Substitutions in a minibinder against SpoVG

The target was the bacterial putative septation protein SpoVG.

Target sequence: MEITDIQFRHLNEEGRLRALVSVTFDRTFAVHDIKVIDGPERLFLAMPSRRMPDGRYRDIVHPVGSEMREKLEQAVLKEYRQTVESRNG

Starting binder: GEYEMEEFFDTSGMKPAAQRVLKRVFNRKMKRMMAKAKKAESDEAAKALYNNTMFSIIAIAVRIHARYAAGGGEEEEEAEEEAEAEEEEDQ

Backbone model:
């Protein structure tokens, strides 16, 4: 099992939403529209903001960790930083 | 409204049996998450429940795919039970 592709759709160097990203595993399945969010202390990942069950929605400050979250954050944030550096030359 | 797995995942590369197992897990976990989110004390708590559930489903999807890719296409119920057991221990 490994992450085999990371693709950014909306890549921003400023603002709270820094990117939308799709991550592919083992070339077999992908998760779409993961968000890269600029948080108070660091960048973090949030899952797609689909409809929530109630009427009170806000962007998530920071999700609690899990092994999968940490693996995805490490890989996606590394790629985001490299992509930004490549654009700024 | 109910969430649909296909809104979040492209599973076309997984074996059909693995897709069916993942869909059952997704539906069950999202239904449970939505019930908890309605009782959450804040929007932040509800969003955390949603994100944790989604990360857990991704982890389970990876495990389901690996088991079926290793040649276990006919043991759909066994793979589902193992994925559910791991999810319960993670909580």
């Amino acid at each position: 099992m490994e992450i085999t592709d990371i693709q950014f759709r909306h890549l921003n160097e400023e603002g709270r939403l820094r990117a939308l990203v799709s991550v592919t595993f083992d070339r077999t399945f992908a998760v779409h529209d993961i968000k890269v969010i600029d948080g108070p202390e660091r960048l973090f990942l949030a899952m797609p903001s689909r409809r929530m069950p109630d009427g009170r929605y806000r962007d998530i400050v920071h999700p609690v960790g899990s092994e999968m979250r940490e693996k995805l954050e490490q890989a996606v944030l590394k790629e985001y930083r490299q992509t930004v550096e490549s654009r700024n030359g | 409204g109910e969430y649909e797995m296909e809104e979040f995942f492209d599973t076309s590369g997984m074996k059909p049996a693995a897709q069916r197992v993942l869909k059952r897990v997704f539906n069950r976990k999202m239904k449970r998450m939505m019930a908890k989110a309605k009782k959450a004390e804040s929007d932040e708590a509800a969003k955390a429940l949603y994100n944790n559930t989604m990360f857990s489903i991704i982890a389970i999807a990876v495990r389901i795919h690996a088991r079926y890719a290793a040649g276990g296409g006919e043991e759909e119920e066994e793979a589902e039970e193992e994925a559910e057991a791991e999810e319960e221990e993670d909580q």

All structures and all effects of sequence changes described here were computed predictions, not measurements.

Once V62M was introduced, the predicted interaction between binder and target persisted essentially unaltered. In the binder's second helix, Val62 lay against target Met1, Phe25, Phe29 and Met68. Methionine kept all but Met68, suggesting that this oily patch could accept another hydrophobic side chain. The starting design remained the template, the sequence from which variants were made.

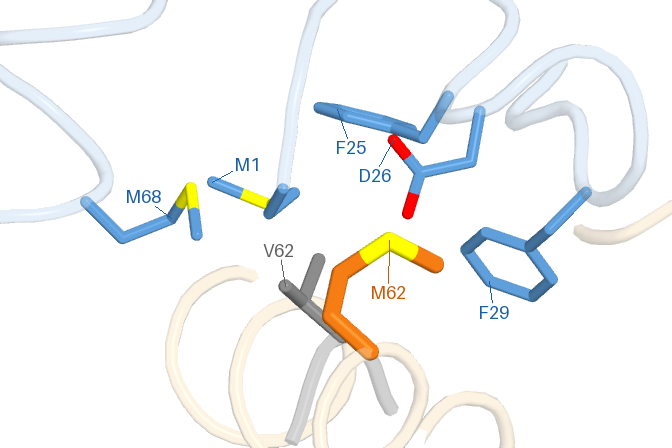
V62M, with the old side chain gray, the new one orange, and target Met1, Phe25, Phe29 and Met68 blue. Dashes in these pictures mark polar contacts in a single prediction; some don't hold up in repeat predictions, and the text doesn't count them.

For D10P+A59L, predicted binding was sharply down, and the binder could not be placed reliably. Binder Asp10, in a loop, had shared a backbone hydrogen bond with target strand residue Ala30, while binder Ala59 touched target Met68. Proline lacks an amide hydrogen and may have disrupted the pairing, or leucine may have crowded its neighbors.

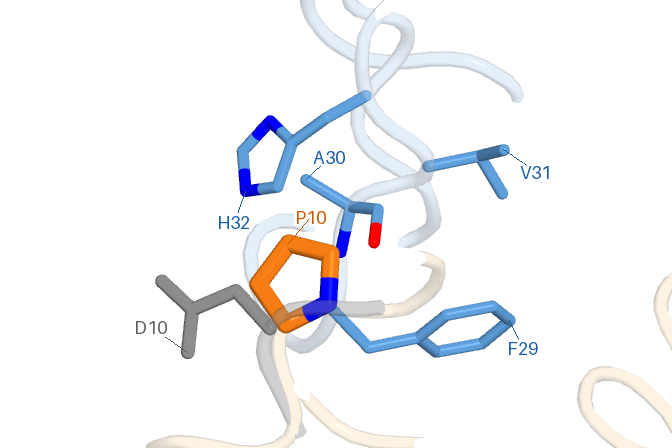
D10P laid onto the template's pose, beside target Phe29, Ala30, Val31 and His32.

With A46L+I58Y, the modelled complex seemed far more loosely bound and had no dependable arrangement. Binder Ala46 had made no steady target contact, but Ile58, on the same helix, had nestled among target Phe25, Val31, Met47, Met68 and Leu72. A bulky tyrosine with a polar tip plausibly fitted badly there, although it was not tested alone.

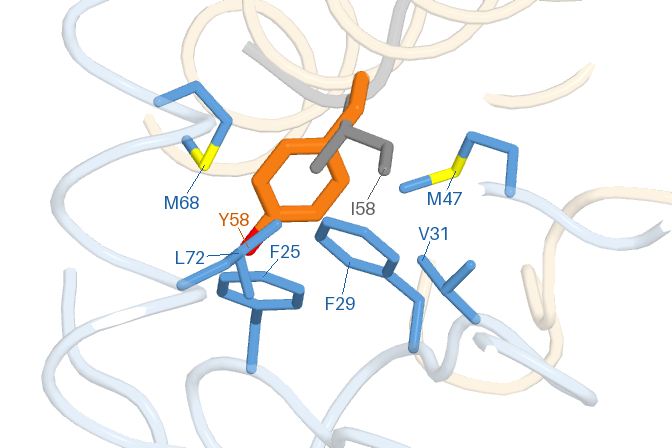
I58Y laid onto the template's pose, among target Phe25, Val31, Met47, Met68 and Leu72.

Y50L+N51D amounted to an upgrade to predicted binding. In the second helix, binder Tyr50 had rested on target Met47 and Pro48 and hydrogen-bonded to the latter's backbone, whereas leucine only grazed target Pro48 and Met52. Binder Asp51 kept asparagine's hydrogen bond to the target Met47 backbone, and binder Phe55 gained contact with target Met68. These contacts did not clearly explain the gain. Both substitutions were carried into the new template.

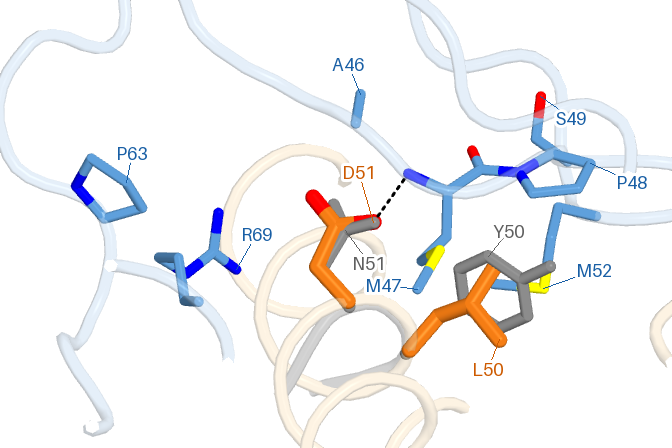
Y50L+N51D near target Met47, Pro48, Met52 and Arg69.

The short version for F9N was a prediction of much worse binding. Binder loop residue Phe9 had lain against target Phe29 and Val31, and with asparagine no trustworthy complex emerged. A small polar amide probably could not replace an aromatic ring over these hydrophobic strand residues.

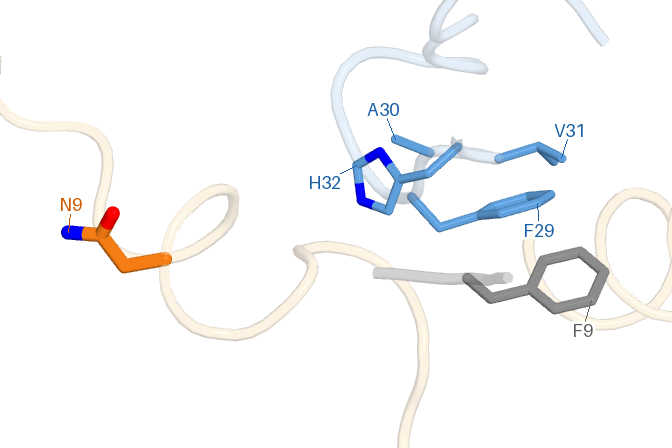
F9N laid onto the template's pose, beside target Phe29 and Val31.

Against the target, the F55L form was predicted to perform on a par with the template. Binder Phe55, in the second helix, had touched target Met47, Met68, Arg69 and Leu72, and leucine kept all but Leu72. Binder Ile58 also lost some packing, perhaps offset by a new salt bridge from binder Asp51 to target Arg69. The template kept Phe55.

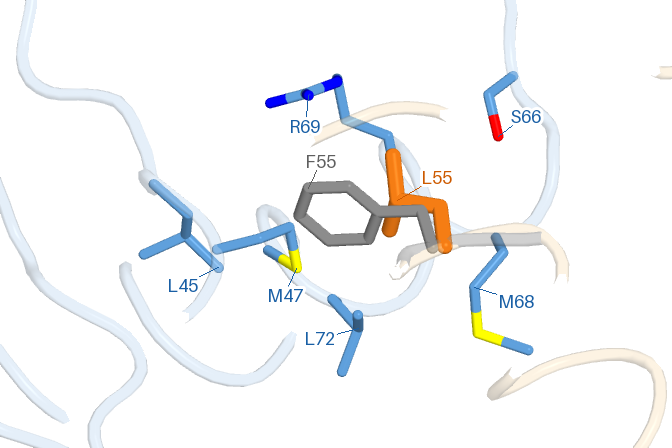
F55L among target Met47, Met68, Arg69 and Leu72.

Once M14V was introduced, the predicted interaction weakened. Binder loop residue Met14 had leaned on target Thr28 and Phe29, which the shorter, branched valine scarcely reached. Binder Gly13 also lost its backbone hydrogen bond with target Thr28, suggesting that methionine helped seat the loop.

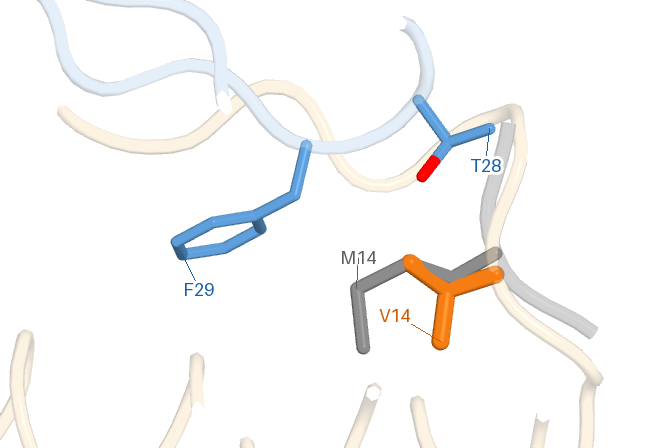
M14V beside target Thr28 and Phe29.

For D51N+F55Y, computed binding was down. Binder Asn51 still hydrogen-bonded to the target Met47 backbone, and binder Tyr55 kept phenylalanine's partners while adding target Pro63. However, binder Gly13 lost its bond with target Thr28, and binder Ile58 left target Met47. The removed charge, the added hydroxyl or both could have been responsible.

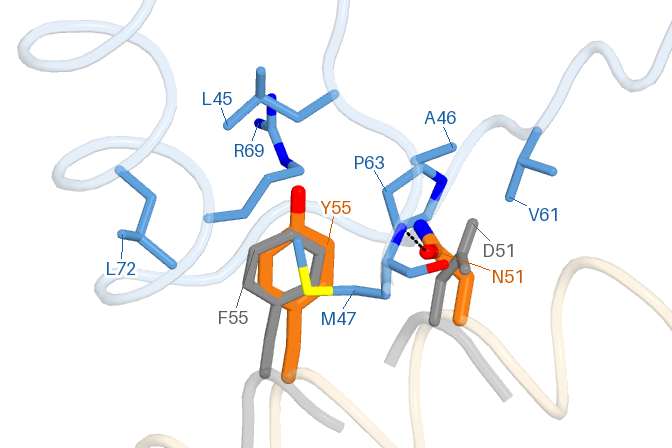
D51N+F55Y near target Met47, Pro63, Arg69 and Leu72.

With V62E, the modelled complex seemed much more loosely bound, and the binder's placement became uncertain. Binder Val62 had sat against target Met1, Phe25 and Phe29. Since the similarly long methionine had been tolerated, the likely problem was the cost of burying a charge among hydrophobic groups.

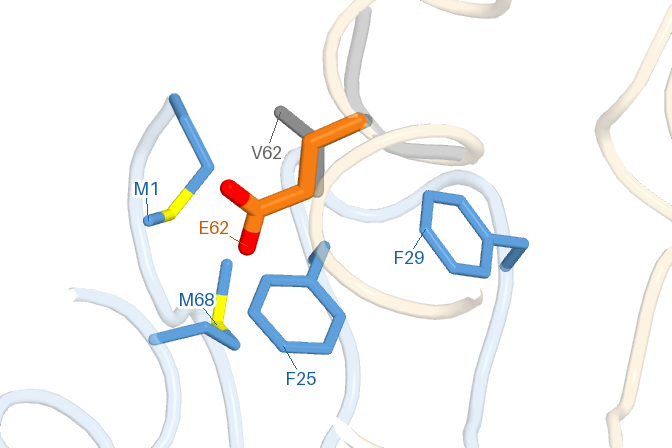
V62E laid onto the template's pose, near target Met1, Phe25, Phe29 and Met68.

D51E amounted to a downgrade to predicted binding. Binder Glu51 retained the hydrogen bond to the target Met47 backbone and added packing against target Ala46 and Met47, so the contacts did not explain the decline. With the charge unchanged, the longer side chain may simply have fitted less comfortably.

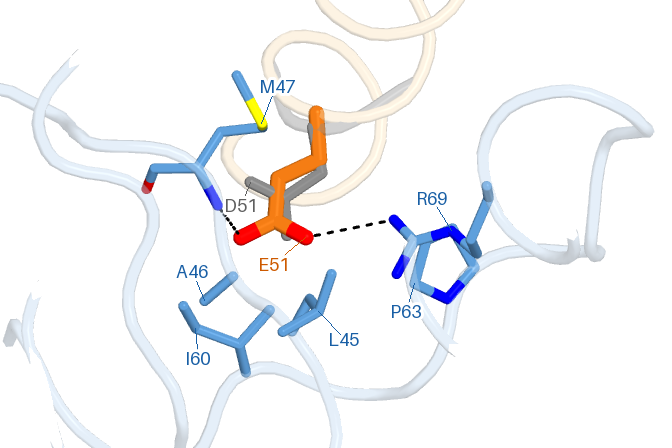
D51E beside target Ala46, Met47 and Arg69.

In short, E44Q was expected to leave binding about the same. Binder Glu44, in the second helix, had formed a salt bridge with target Arg58, whereas glutamine merely brushed target Arg56. The bridge appeared dispensable, as ion pairs competing with water often are. The template kept Glu44.

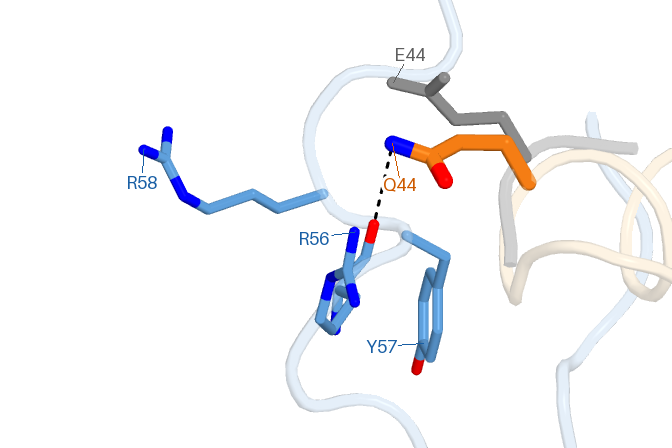
E44Q near target Arg56, Tyr57 and Arg58.

Against the target, the K47Q form was predicted to perform far better than the template. Binder Lys47, also in the second helix, had only skimmed target Ala46 and Met47. Glutamine hydrogen-bonded to target Ser49 and the target Met47 backbone, and settled against target Met52 and Tyr57. Its amide can both donate and accept hydrogen bonds, which probably suited this target loop. Binder Asp43 also gained a salt bridge with target Arg51, although binder Glu44 approached the like-charged target Asp59. This variant became the template.

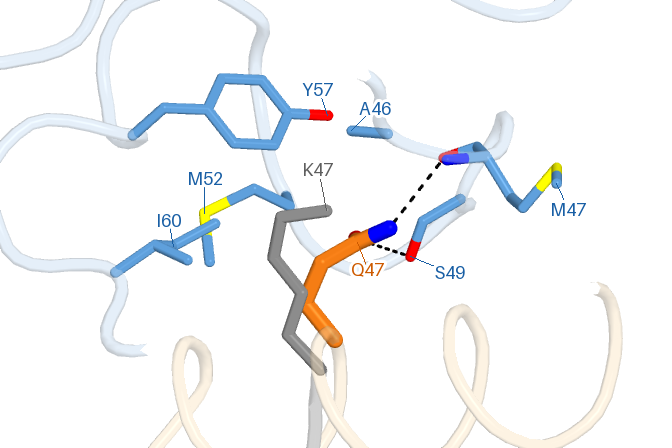
K47Q among target Met47, Ser49, Met52 and Tyr57.

Once F8H+A37L was introduced, the predicted interaction weakened greatly. Binder His8 preserved the loop's backbone pairing with target His32 and its contact with target Pro48. In the binder's first helix, Leu37 traded alanine's backbone hydrogen bond to target Arg51 for packing against target Met52. The binder shifted, losing the Gln47 bond to target Ser49 and the Asp43 bridge to target Arg51. Neither substitution could be blamed individually.

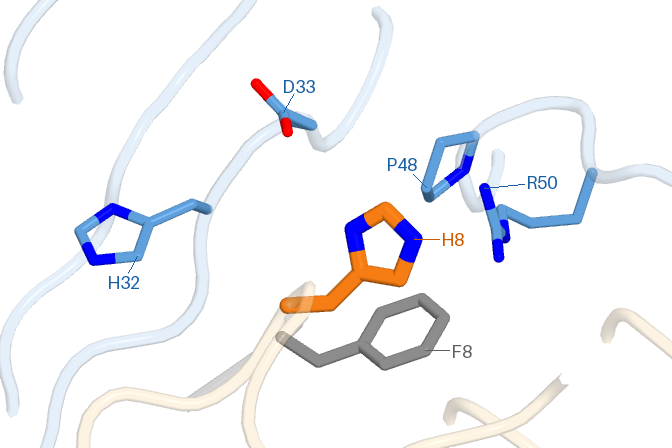
F8H near target His32, Pro48 and Arg50.

For F55Y+A69E, the computed call was that binding went down. Binder Tyr55 touched the same target residues as phenylalanine, and binder position 69, farther along the helix, had no steady target contact before or after. The bridge from binder Asp43 to target Arg51 disappeared, but the local contacts offered no explanation.

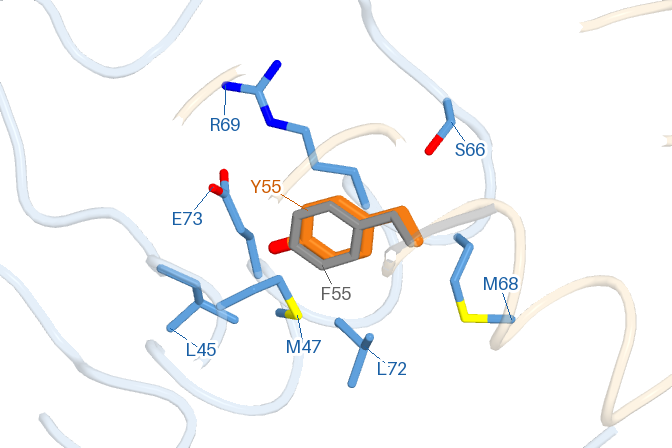
F55Y among target Met47, Met68, Arg69 and Leu72.

With F55Y+V62M, the predicted complex seemed far more loosely bound. Both positions kept their partners, yet binder Asp43 lost its bridge to target Arg51 and binder Gln47 its bond to target Ser49. V62M had been neutral in the starting design, which pointed tentatively to the tyrosine.

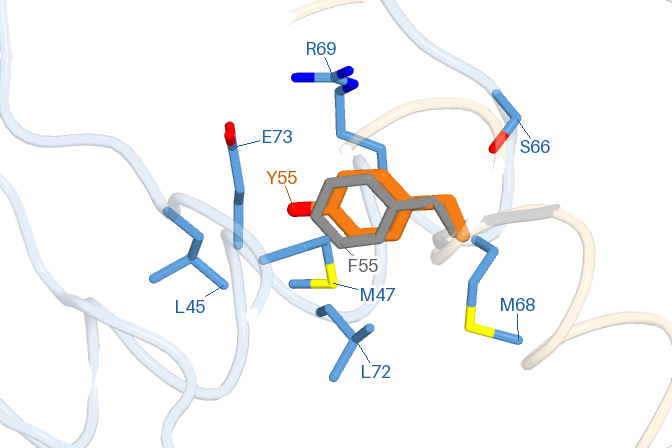
F55Y beside target Leu45, Met47, Met68, Arg69 and Leu72.

F55W was a large downgrade to predicted binding. Binder Trp55 kept target Met47, Arg69 and Leu72 but exchanged target Met68 for Leu45. Binder Ile58 and Val62 actually gained packing, so the contacts gave no clear cause. The larger ring may have fitted the site awkwardly.

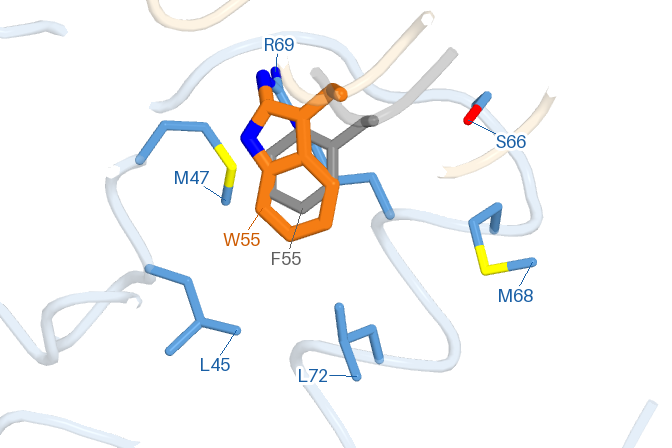
F55W among target Leu45, Met47, Met68, Arg69 and Leu72.

The short version for F55Y alone was much worse predicted binding. Binder Tyr55 again retained phenylalanine's partners, while binder Gln47 lost its bond to target Ser49 and its packing with target Met52. This variant isolated the added hydroxyl, which may have been costly to bury or may have nudged the helix.

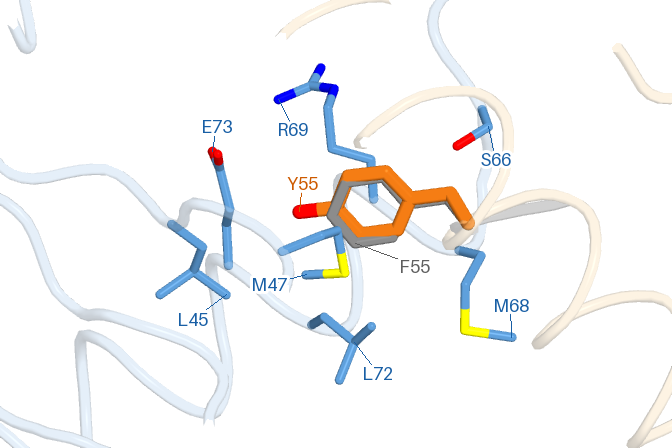
F55Y near target Met47, Ser66, Met68, Arg69 and Leu72.

Against the target, the E6D+F55Y form was predicted to perform far worse than the template. Neither acid at binder loop position 6 touched the target steadily, and binder Tyr55 kept the usual partners. Binder Gln47 again lost its bond to target Ser49, and binder Asp43 its bridge to target Arg51. Tyrosine alone had been enough for a comparable decline.

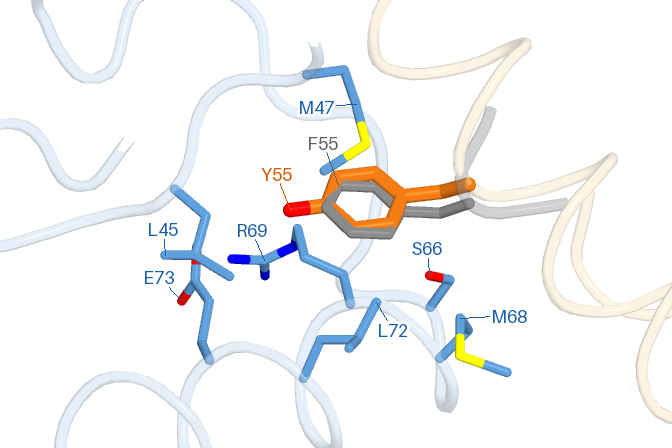
F55Y beside target Met47, Met68, Arg69, Leu72 and Glu73.

The best design overall carried K47Q+Y50L+N51D. It had a confidently modelled interface and was predicted to bind far better than the starting binder.

Final binder: GEYEMEEFFDTSGMKPAAQRVLKRVFNRKMKRMMAKAKKAESDEAAQALLDNTMFSIIAIAVRIHARYAAGGGEEEEEAEEEAEAEEEEDQ

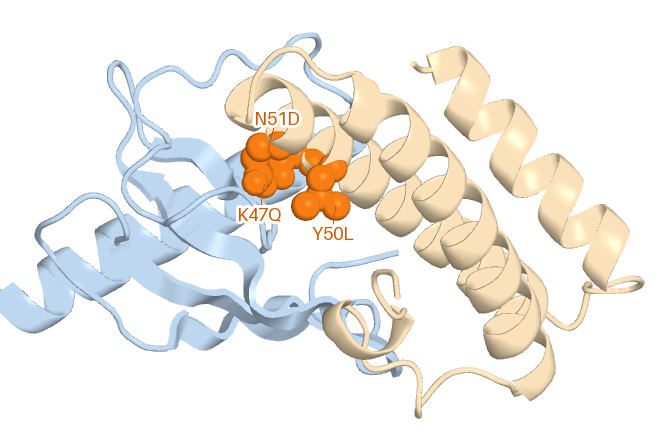
The final complex, with the target pale blue, the binder pale orange and the side chains of K47Q+Y50L+N51D as orange spheres.

Taken together, the predictions favored a binder whose second helix laid hydrophobic side chains at positions 55, 58 and 62 across target Phe25, Phe29, Val31, Met47, Met68 and Leu72. Binder position 55 accepted phenylalanine or leucine, position 62 accepted valine or methionine, and position 58 stayed isoleucine. Alongside, the binder's loop paired its backbone with target Thr28, Ala30 and His32, supported by the large hydrophobic side chains of binder Phe9 and Met14. Facing the target loop around Met47 and Ser49, the predictions favored a hydrogen-bonding glutamine at binder position 47, with Leu50 and Asp51 as a pair.

They disfavored tyrosine or tryptophan at binder position 55, a negative charge at 62, a small polar residue at 9, the shorter valine at 14 and the longer glutamate at 51. Proline at 10 and tyrosine at 58 also looked worth avoiding, although each was seen only alongside another substitution.